An antibody Fv against the FAD assembly factor SdhE

The surface this antibody covers lies mostly toward the C-terminus of SdhE, an FAD assembly factor from Alphaproteobacteria. It takes in the last helix, the short tail beyond it, and parts of the neighbouring helices and loops. The heavy chain (HC) lies against that helix and a nearby loop, while the light chain (LC) meets the helix end and the tail.

The target sequence is MTDDLEAARKRLSYRAHHRGTKEMDLILGPFADLFLPGYDATKLARFEAVLDQSDADLLSWVTGQSPLGQGADIELLGEVVAFAHKGLAK

The starting Fv is VH: QVQLVESGGGVVQPGRSLRLSCAASGFTFSNYLMHWVRQAPGKGLEWVALIFQNGGLKYYADSVKGRFTISRDNSKNTVYLQVNTLRAEDTALYYCARQTFDIGSGLINIFEYWGQGTLVTVSS VL: QSVLTQPPSVSAAPGQMVTISCSGSSSNIGRFYVSWYQHLPGTAPKLLIYDNDERPSGIPDRFSGSKSGTSVTLGITGLQTGDEADYYCGTGALPGGFYVFGGGTKLTVL

Predicted structure:
């Protein structure tokens, strides 16, 4: 069980760091590095659902081109979008 | 030219409520995150609240969570702060601020544009 | 008290130089870009420095910023009486709050 949880964290961290776009790599990767170690199995599953969204949709939500809350986990997606707007230093 | 004009401040008794407004002009309001920042007399700046472009996400400082509500009406280019259950420590000059967004460099978290503030005084 | 620590006051004569420090932690300054704001009495705060060391258009180069680890410094050279103001650092924060300001530094030009 604990090993399954760590395997899920590693798999989702890999997916967060290896998107199809530079912008999403620079947001999701650092987000995963900071938060996934503290996630339980339920929240990891919720994060997987966020990662299942297309990069175009995610970027559209981050930039405000599309309204949040139309087919995504509003709370968790909102945490990702808020993180993107905090001004992560290079 | 970007302008932000706050209104709705005044003198009120503890436990009462006010609604602050910030009228925006000179930019496409619906594209920007909007913030409230306050300064109590003799104190520094304190971030209070944030609302996302379509009002779908809202964030609050712990000091005001559960008592204050941020909202926006994009058809009126206005952001609001409903300040409920006011306490003496809520006495402050309340600024609205626009978060600057640099598409070329990614997302940045700076407040380049501010209003002049509206004063809330909570006095018994 | 702010999680970003600034000296309460600094002073120097016209023409001199001052520095204003702002100390934080890995959950704020160590992770996010820092901005500096000038707050003159009776006016709105004004952005002086963003992205640790960049100046917006219209800010003279006698204002400078730098960052080392979890601390930042605002430098002001060629002090003028009009520089008398409160100065705040500000940055993103983890977790709870979204943004945090330093406690502020009052600059007096003697």
């Amino acid at each position: 069980m604990t090993d399954d949880l760590e395997a899920a964290r590693k798999r989702l961290s890999y997916r967060a760091h290896h998107r199809g776009t530079k912008e999403m790599d620079l947001i999701l990767g650092p987000f995963a590095d900071l938060f996934l170690p503290g996630y339980d199995a339920t929240k990891l599953a919720r994060f997987e659902a966020v990662l299942d969204q297309s990069d175009a949709d995610l970027l559209s939500w981050v930039t405000g081109q599309s309204p949040l809350g139309q087919g995504a986990d509003i709370e968790l997606l909102g945490e990702v979008v808020a993180f993107a707007h905090k001004g992560l230093a290079k | 030219q970007v302008q932000l004009v706050e209104s709705g401040g005044g003198v009120v008794q503890p436990g009462r409520s006010l609604r602050l407004s910030c009228a925006a002009s000179g930019f496409t309001f619906s594209n920007y995150l909007m913030h409230w920042v306050r300064q109590a007399p003799g104190k520094g700046l304190e971030w209070v609240a944030l609302i996302f472009q379509n009002g779908g996400l809202k964030y609050y400082a712990d000091s005001v969570k559960g008592r204050f509500t941020i909202s926006r009406d994009n058809s009126k280019n206005t952001v609001y702060l409903q300040v409920n259950t006011l306490r003496a420590e809520d006495t402050a000059l309340y600024y609205c601020a626009r978060q600057t967004f640099d598409i070329g460099s990614g997302l940045i978290n700076i407040f380049e544009y501010w209003g002049q503030g509206t004063l809330v005084t909570v006095s018994s | 008290q702010s999680v970003l620590t600034q000296p309460p006051s600094v002073s120097a004569a016209p023409g001199q130089m001052v520095t204003i420090s702002c100390s934080g932690s890995s959950s704020n300054i160590g992770r996010f870009y820092v901005s500096w704001y000038q707050h003159l009495p009776g006016t709105a705060p004004k952005l002086l420095i963003y992205d640790n060391d960049e100046r917006p258009s219209g800010i003279p180069d006698r204002f400078s910023g730098s960052k080392s680890g979890t601390s930042v410094t605002l430098g002001i050279t060629g002090l003028q009486t009009g520089d008398e103001a409160d100065y705040y650092c500000g940055t993103g924060a983890l977790p709870g709050g979204f943004y945090v300001f330093g406690g502020g530094t009052k600059l007096t030009v003697l």

All effects described here are judged from the interfaces of computed structures, and neither structures nor outcomes are measured. Numbering runs sequentially along each chain, and antibody residues always carry HC or LC. Each step makes one edit to the template, meaning the best design so far.

The first step is HC N109D, in CDR-H3, where the asparagine rests against target K86. The variant ranks lower than the template. It cannot be placed reliably on the target, so there are no new contacts to read. An acid beside a lysine looks attractive on paper, but a carboxylate is costly to strip of water, and that cost may dominate here.

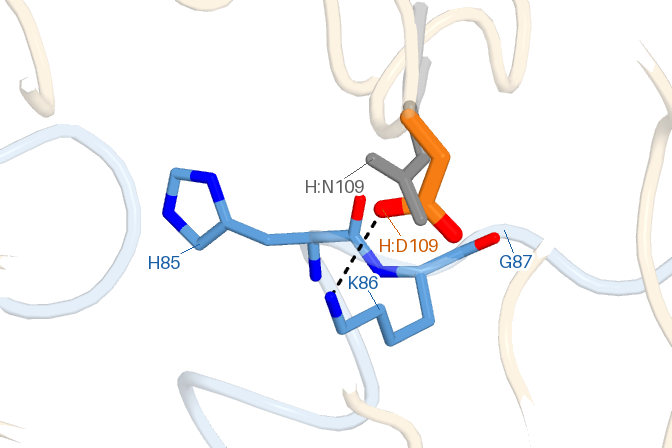
HC N109D, with the old side chain in gray, the new one in orange, and target H85, K86 and G87 in blue. The close-ups each come from a single predicted structure, whose polar contacts are dashed; only those that persist from model to model count as bonds in the text.

LC F32Y adds a hydroxyl to a CDR-L1 ring that lies along target K86, G87 and L88. This comes out behind in the prediction. The docking becomes uncertain, and one can only suspect that the ring's tip has neither room nor a partner for a polar group.

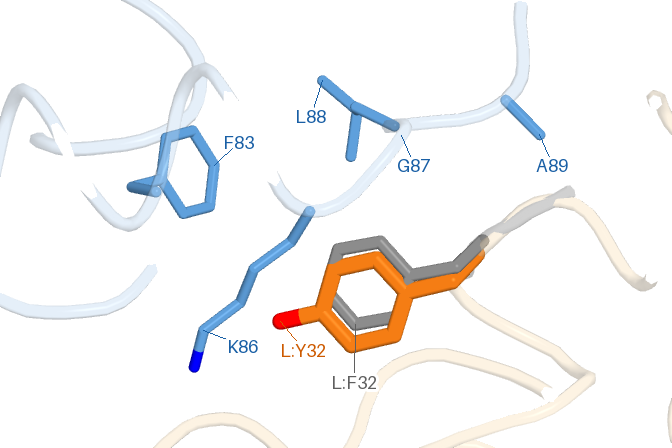
LC F32Y laid onto the template's pose, with target F83 and K86 through A89.

In CDR-L3, LC A93P replaces an alanine whose backbone hydrogen-bonds to target K86. The proline version ranks lower, with no dependable binding geometry. Proline lacks an amide hydrogen and restricts the main chain, either of which could upset a contact made through the backbone.

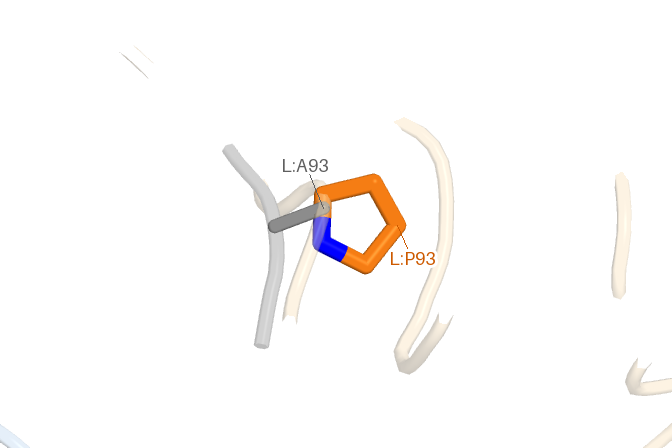
LC A93P laid onto the template's pose, with no target residue near enough to draw.

HC F101Y alters a CDR-H3 ring that touches target T63 and H85. The two designs rank about level, and the template keeps phenylalanine. Tyrosine preserves those contacts and adds hydrogen bonds to the backbone of target V62 and T63. Presumably these only repay what the polar groups give up in leaving water.

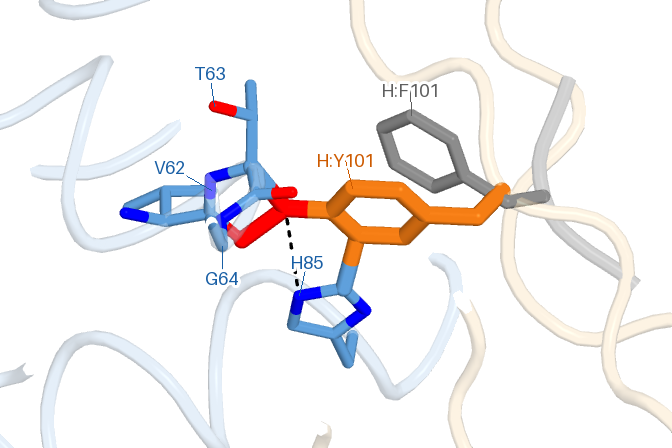
HC F101Y beside target V62, T63, G64 and H85.

Next is HC N54V in CDR-H2, where the asparagine leans on target P67. The ranking hardly moves, and the edit is not kept. Valine touches the same proline, which suggests a peripheral contact that is fairly indifferent to polarity.

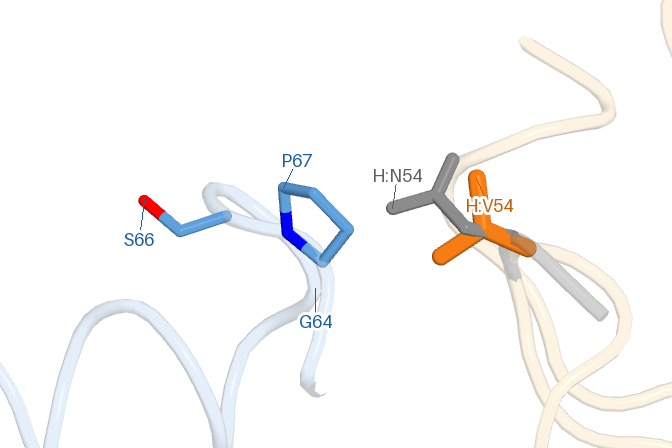
HC N54V with target G64, S66 and P67.

HC Q99N shortens a CDR-H3 glutamine that hydrogen-bonds to the backbone of target H85. The shorter amide comes out behind, and its placement on the target is unresolved. Losing a methylene plausibly leaves a polar group in the interface without the reach to find its partner.

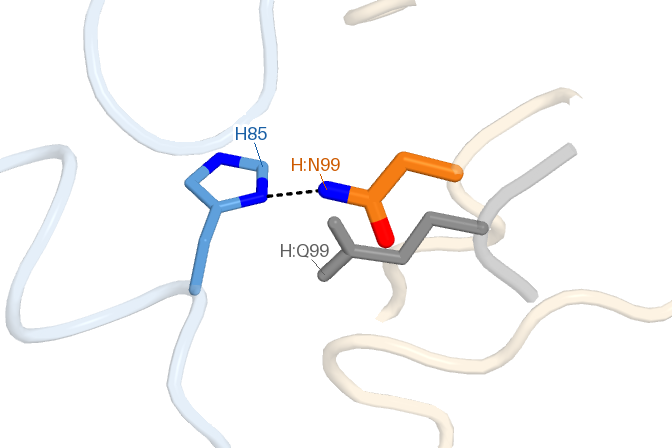
HC Q99N next to target H85.

LC Y33M changes a CDR-L1 tyrosine that contacts target L88 and A89 and makes a main-chain hydrogen bond with the backbone of target G87. Methionine comes out ahead in the prediction and enters the template. The hydrogen bond survives, and the residue now sits against target G87 and A89. A slender, flexible side chain probably follows these small tail residues more closely than a rigid ring can.

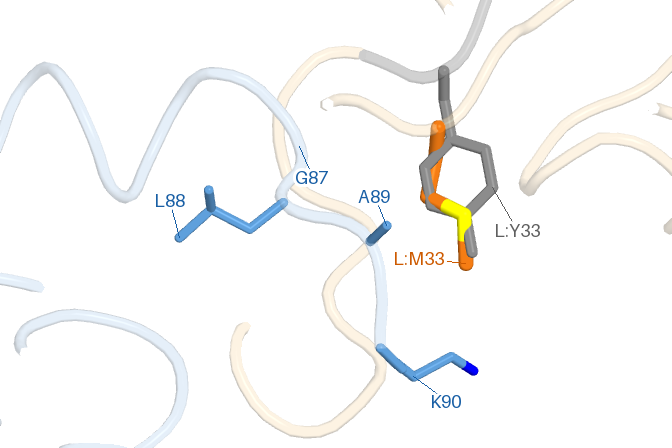
LC Y33M along target G87, L88, A89 and K90.

LC M33F then puts phenylalanine in place of that methionine, against target G87 and A89. It ranks lower, so methionine stays. The complex is too uncertain to inspect, but the result hints that tyrosine's drawback is the ring itself, since a ring without the hydroxyl also trails methionine.

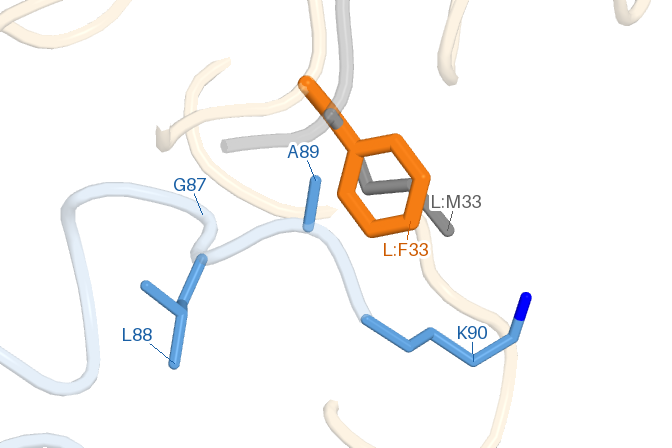
LC M33F with target G87 through K90.

HC Q99L exchanges the glutamine bonded to the backbone of target H85 for a hydrocarbon side chain. The design ranks higher and becomes the template, now carrying HC Q99L and LC Y33M. Leucine gives up the hydrogen bond and only grazes target H85, but its neighbours shift. HC F52 moves from target A82 and H85 to L68 and G78, HC L57 leaves target L68, and HC F101 picks up target A84. The gain may come from this resettling, with leucine as a nonpolar filler that needs no bonding partner, unlike the similarly sized asparagine.

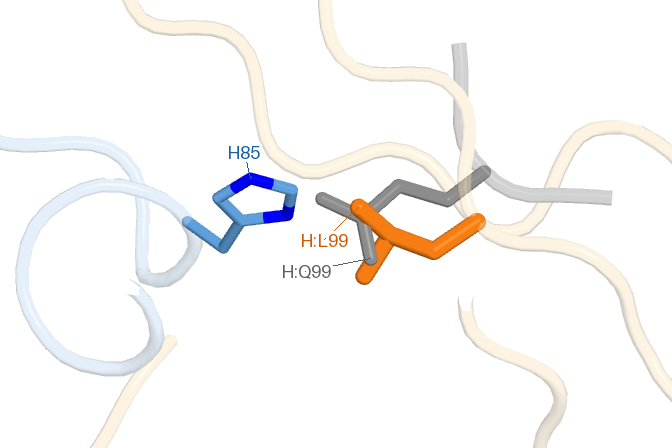
HC Q99L beside target H85.

HC L33E places an acid in CDR-H1, where leucine lies against target H85. The variant falls behind the template, even though glutamate forms a hydrogen bond to that histidine. Nonpolar cover for the ring seems to be worth more than a bond that requires partly burying a charge.

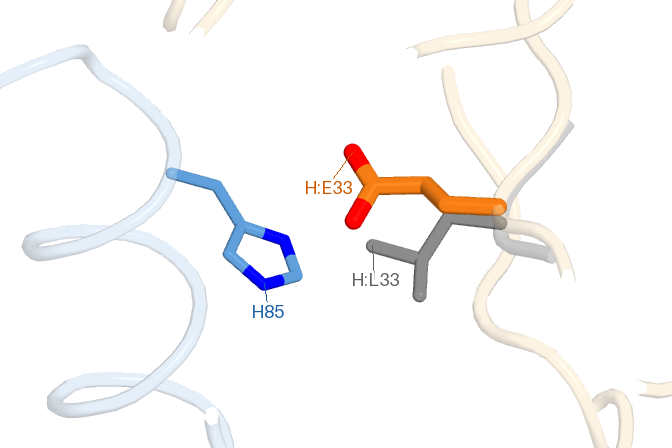
HC L33E and target H85.

HC N109D now appears on the current template, where the asparagine touches target K86 and G87 and hydrogen-bonds to the K86 backbone. It ranks far lower. Aspartate keeps a bond to that backbone and contacts target H85 and K86, while HC F101 loses target A84. No salt bridge to the lysine appears. The end of a helix exposes carbonyl oxygens and tends to disfavor negative charge, which could explain why the edit loses on both templates.

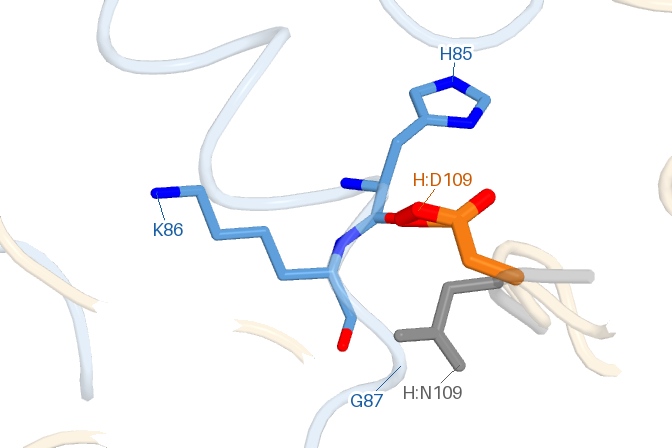
HC N109D near target H85, K86 and G87.

HC L99S puts a small polar residue where leucine makes its glancing contact with target H85. This comes out far behind. Serine has no consistent contact with the target, and the contacts that HC F52 and HC F101 gained with leucine disappear. New ones form, from HC I103 to target L59, from HC N109 to the target H85 backbone, and in a salt bridge from LC D51 to target K90, but they do not compensate. Leucine's bulk therefore probably supports the surrounding interface.

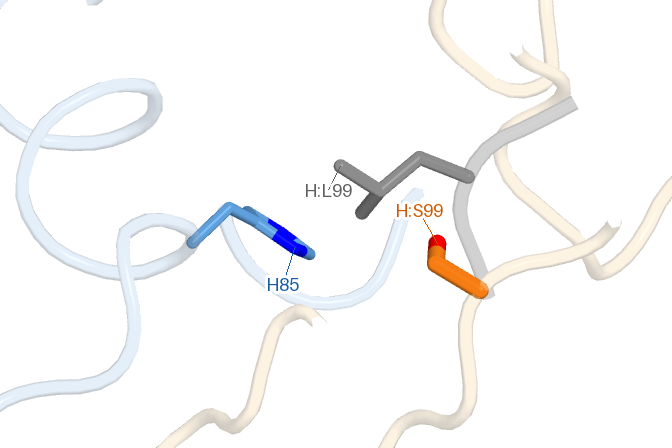
HC L99S shown with target H85.

LC G96P edits a CDR-L3 glycine that has no persistent contact with the target. The prediction puts it far below the template and gives no trustworthy arrangement of the complex. Direct contacts do not explain this. Glycine can adopt backbone angles closed to proline, so the edit may distort the loop that meets target K86.

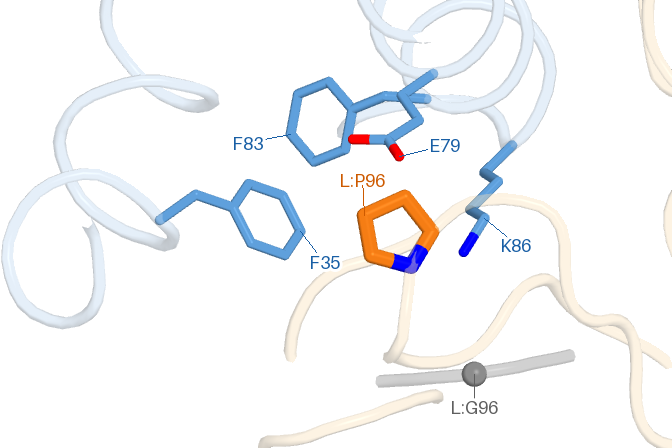
LC G96P laid onto the template's pose, with target F35, E79, F83 and K86.

LC M33Y restores the original tyrosine where methionine touches target G87 and A89. The reversion ranks lower. Tyrosine keeps the main-chain bond to target G87 and again lies on L88 and A89. The heavy chain shifts too: HC F52 trades target L68 and G78 for H85, HC Q53 regains its bond to the target T63 backbone, HC N54 regains target P67, and HC I103 loses target T63. The preference for methionine thus holds alongside HC L99, and this position may influence how the whole Fv sits.

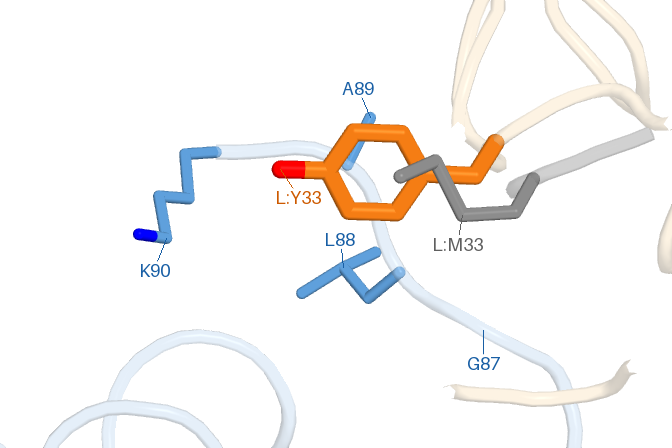
LC M33Y beside target G87, L88, A89 and K90.

HC L33P replaces the CDR-H1 leucine on target H85 with proline. It comes out behind by a wide margin, and no reliable complex emerges. Proline is nonpolar, but it reaches less far and constrains the backbone. Taken with the glutamate result, this suggests that both the shape and the nonpolar character of leucine matter.

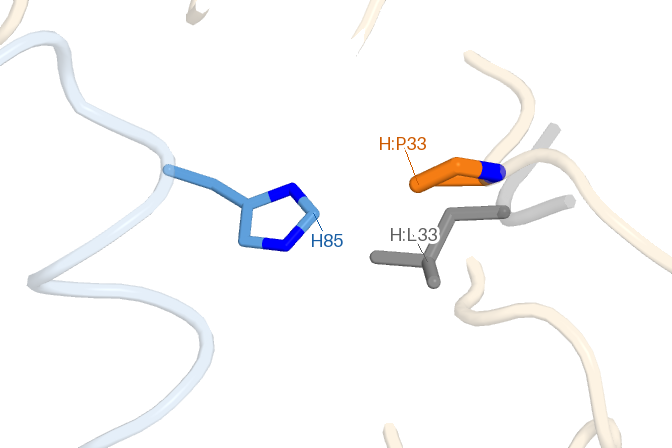
HC L33P next to target H85.

LC F98V swaps a CDR-L3 ring, which lies against target H85 and K86, for a small branched side chain. Valine ranks far lower, leaving the antibody's position in doubt. It is likely too short to span the histidine and the lysine as the flat ring does.

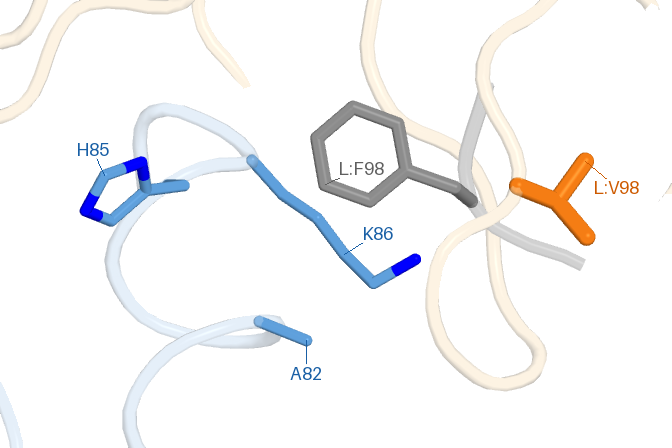
LC F98V with target A82, H85 and K86.

HC N109S trims the asparagine that touches target K86 and G87 and bonds to the K86 backbone. Serine comes out far ahead and is carried forward. It contacts target H85 instead and hydrogen-bonds to that residue's backbone. Nearby, the backbones of HC G106 and HC L107 gain hydrogen bonds to target K90, and HC L107 reaches target L26. The backbone bonds from LC R31 to target A89 and from LC G97 to target K86 are lost. A smaller, neutral side chain probably lets CDR-H3 settle closer around the helix end, without the charge that aspartate brings.

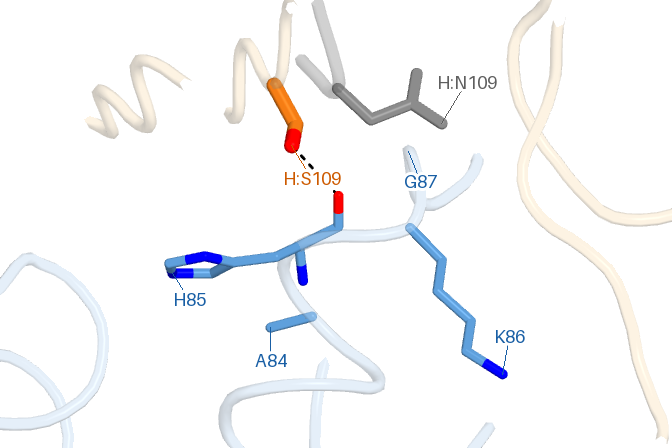
HC N109S among target A84, H85, K86 and G87.

The best design overall combines LC Y33M, HC Q99L and HC N109S. It ranks far higher than the start, and its interface is predicted with confidence.

Its sequence is VH: QVQLVESGGGVVQPGRSLRLSCAASGFTFSNYLMHWVRQAPGKGLEWVALIFQNGGLKYYADSVKGRFTISRDNSKNTVYLQVNTLRAEDTALYYCARLTFDIGSGLISIFEYWGQGTLVTVSS VL: QSVLTQPPSVSAAPGQMVTISCSGSSSNIGRFMVSWYQHLPGTAPKLLIYDNDERPSGIPDRFSGSKSGTSVTLGITGLQTGDEADYYCGTGALPGGFYVFGGGTKLTVL

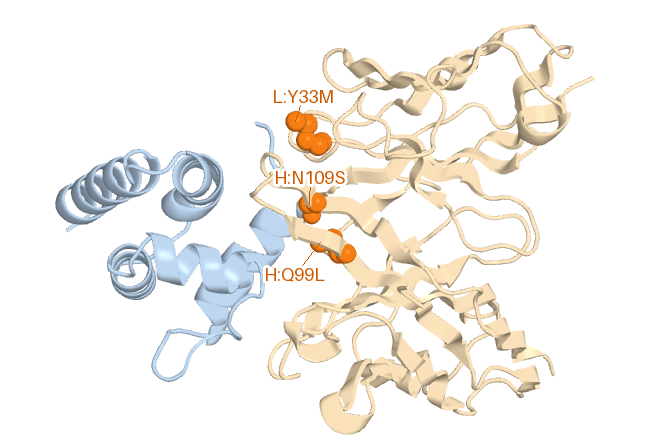
The whole final complex, with the target in pale blue, the antibody in pale orange, and the side chains that differ from the start as orange spheres.

The predictions favor a binder that encloses the end of SdhE's last helix and follows the tail, from target H85 to K90. Around target H85 they favor substantial nonpolar side chains: leucine at HC 33 and HC 99, phenylalanine at LC 98, and a ring at HC 101, where phenylalanine and tyrosine do about equally well. At HC 109 they prefer a small, neutral serine that can bond to the target's backbone. Along the tail they favor phenylalanine at LC 32 and flexible methionine at LC 33, with main-chain hydrogen bonds to target K86, G87 and K90. HC 54 accepts either asparagine or valine.

What the predictions disfavor is negative charge at HC 33 or HC 109, short polar residues at HC 99, a small side chain at LC 98, a ring at LC 33, an added hydroxyl at LC 32, and proline at HC 33, LC 93 or LC 96. An extra hydrogen bond does not by itself improve predicted binding here, so each edit is best judged by how the surrounding loops fit the target afterward.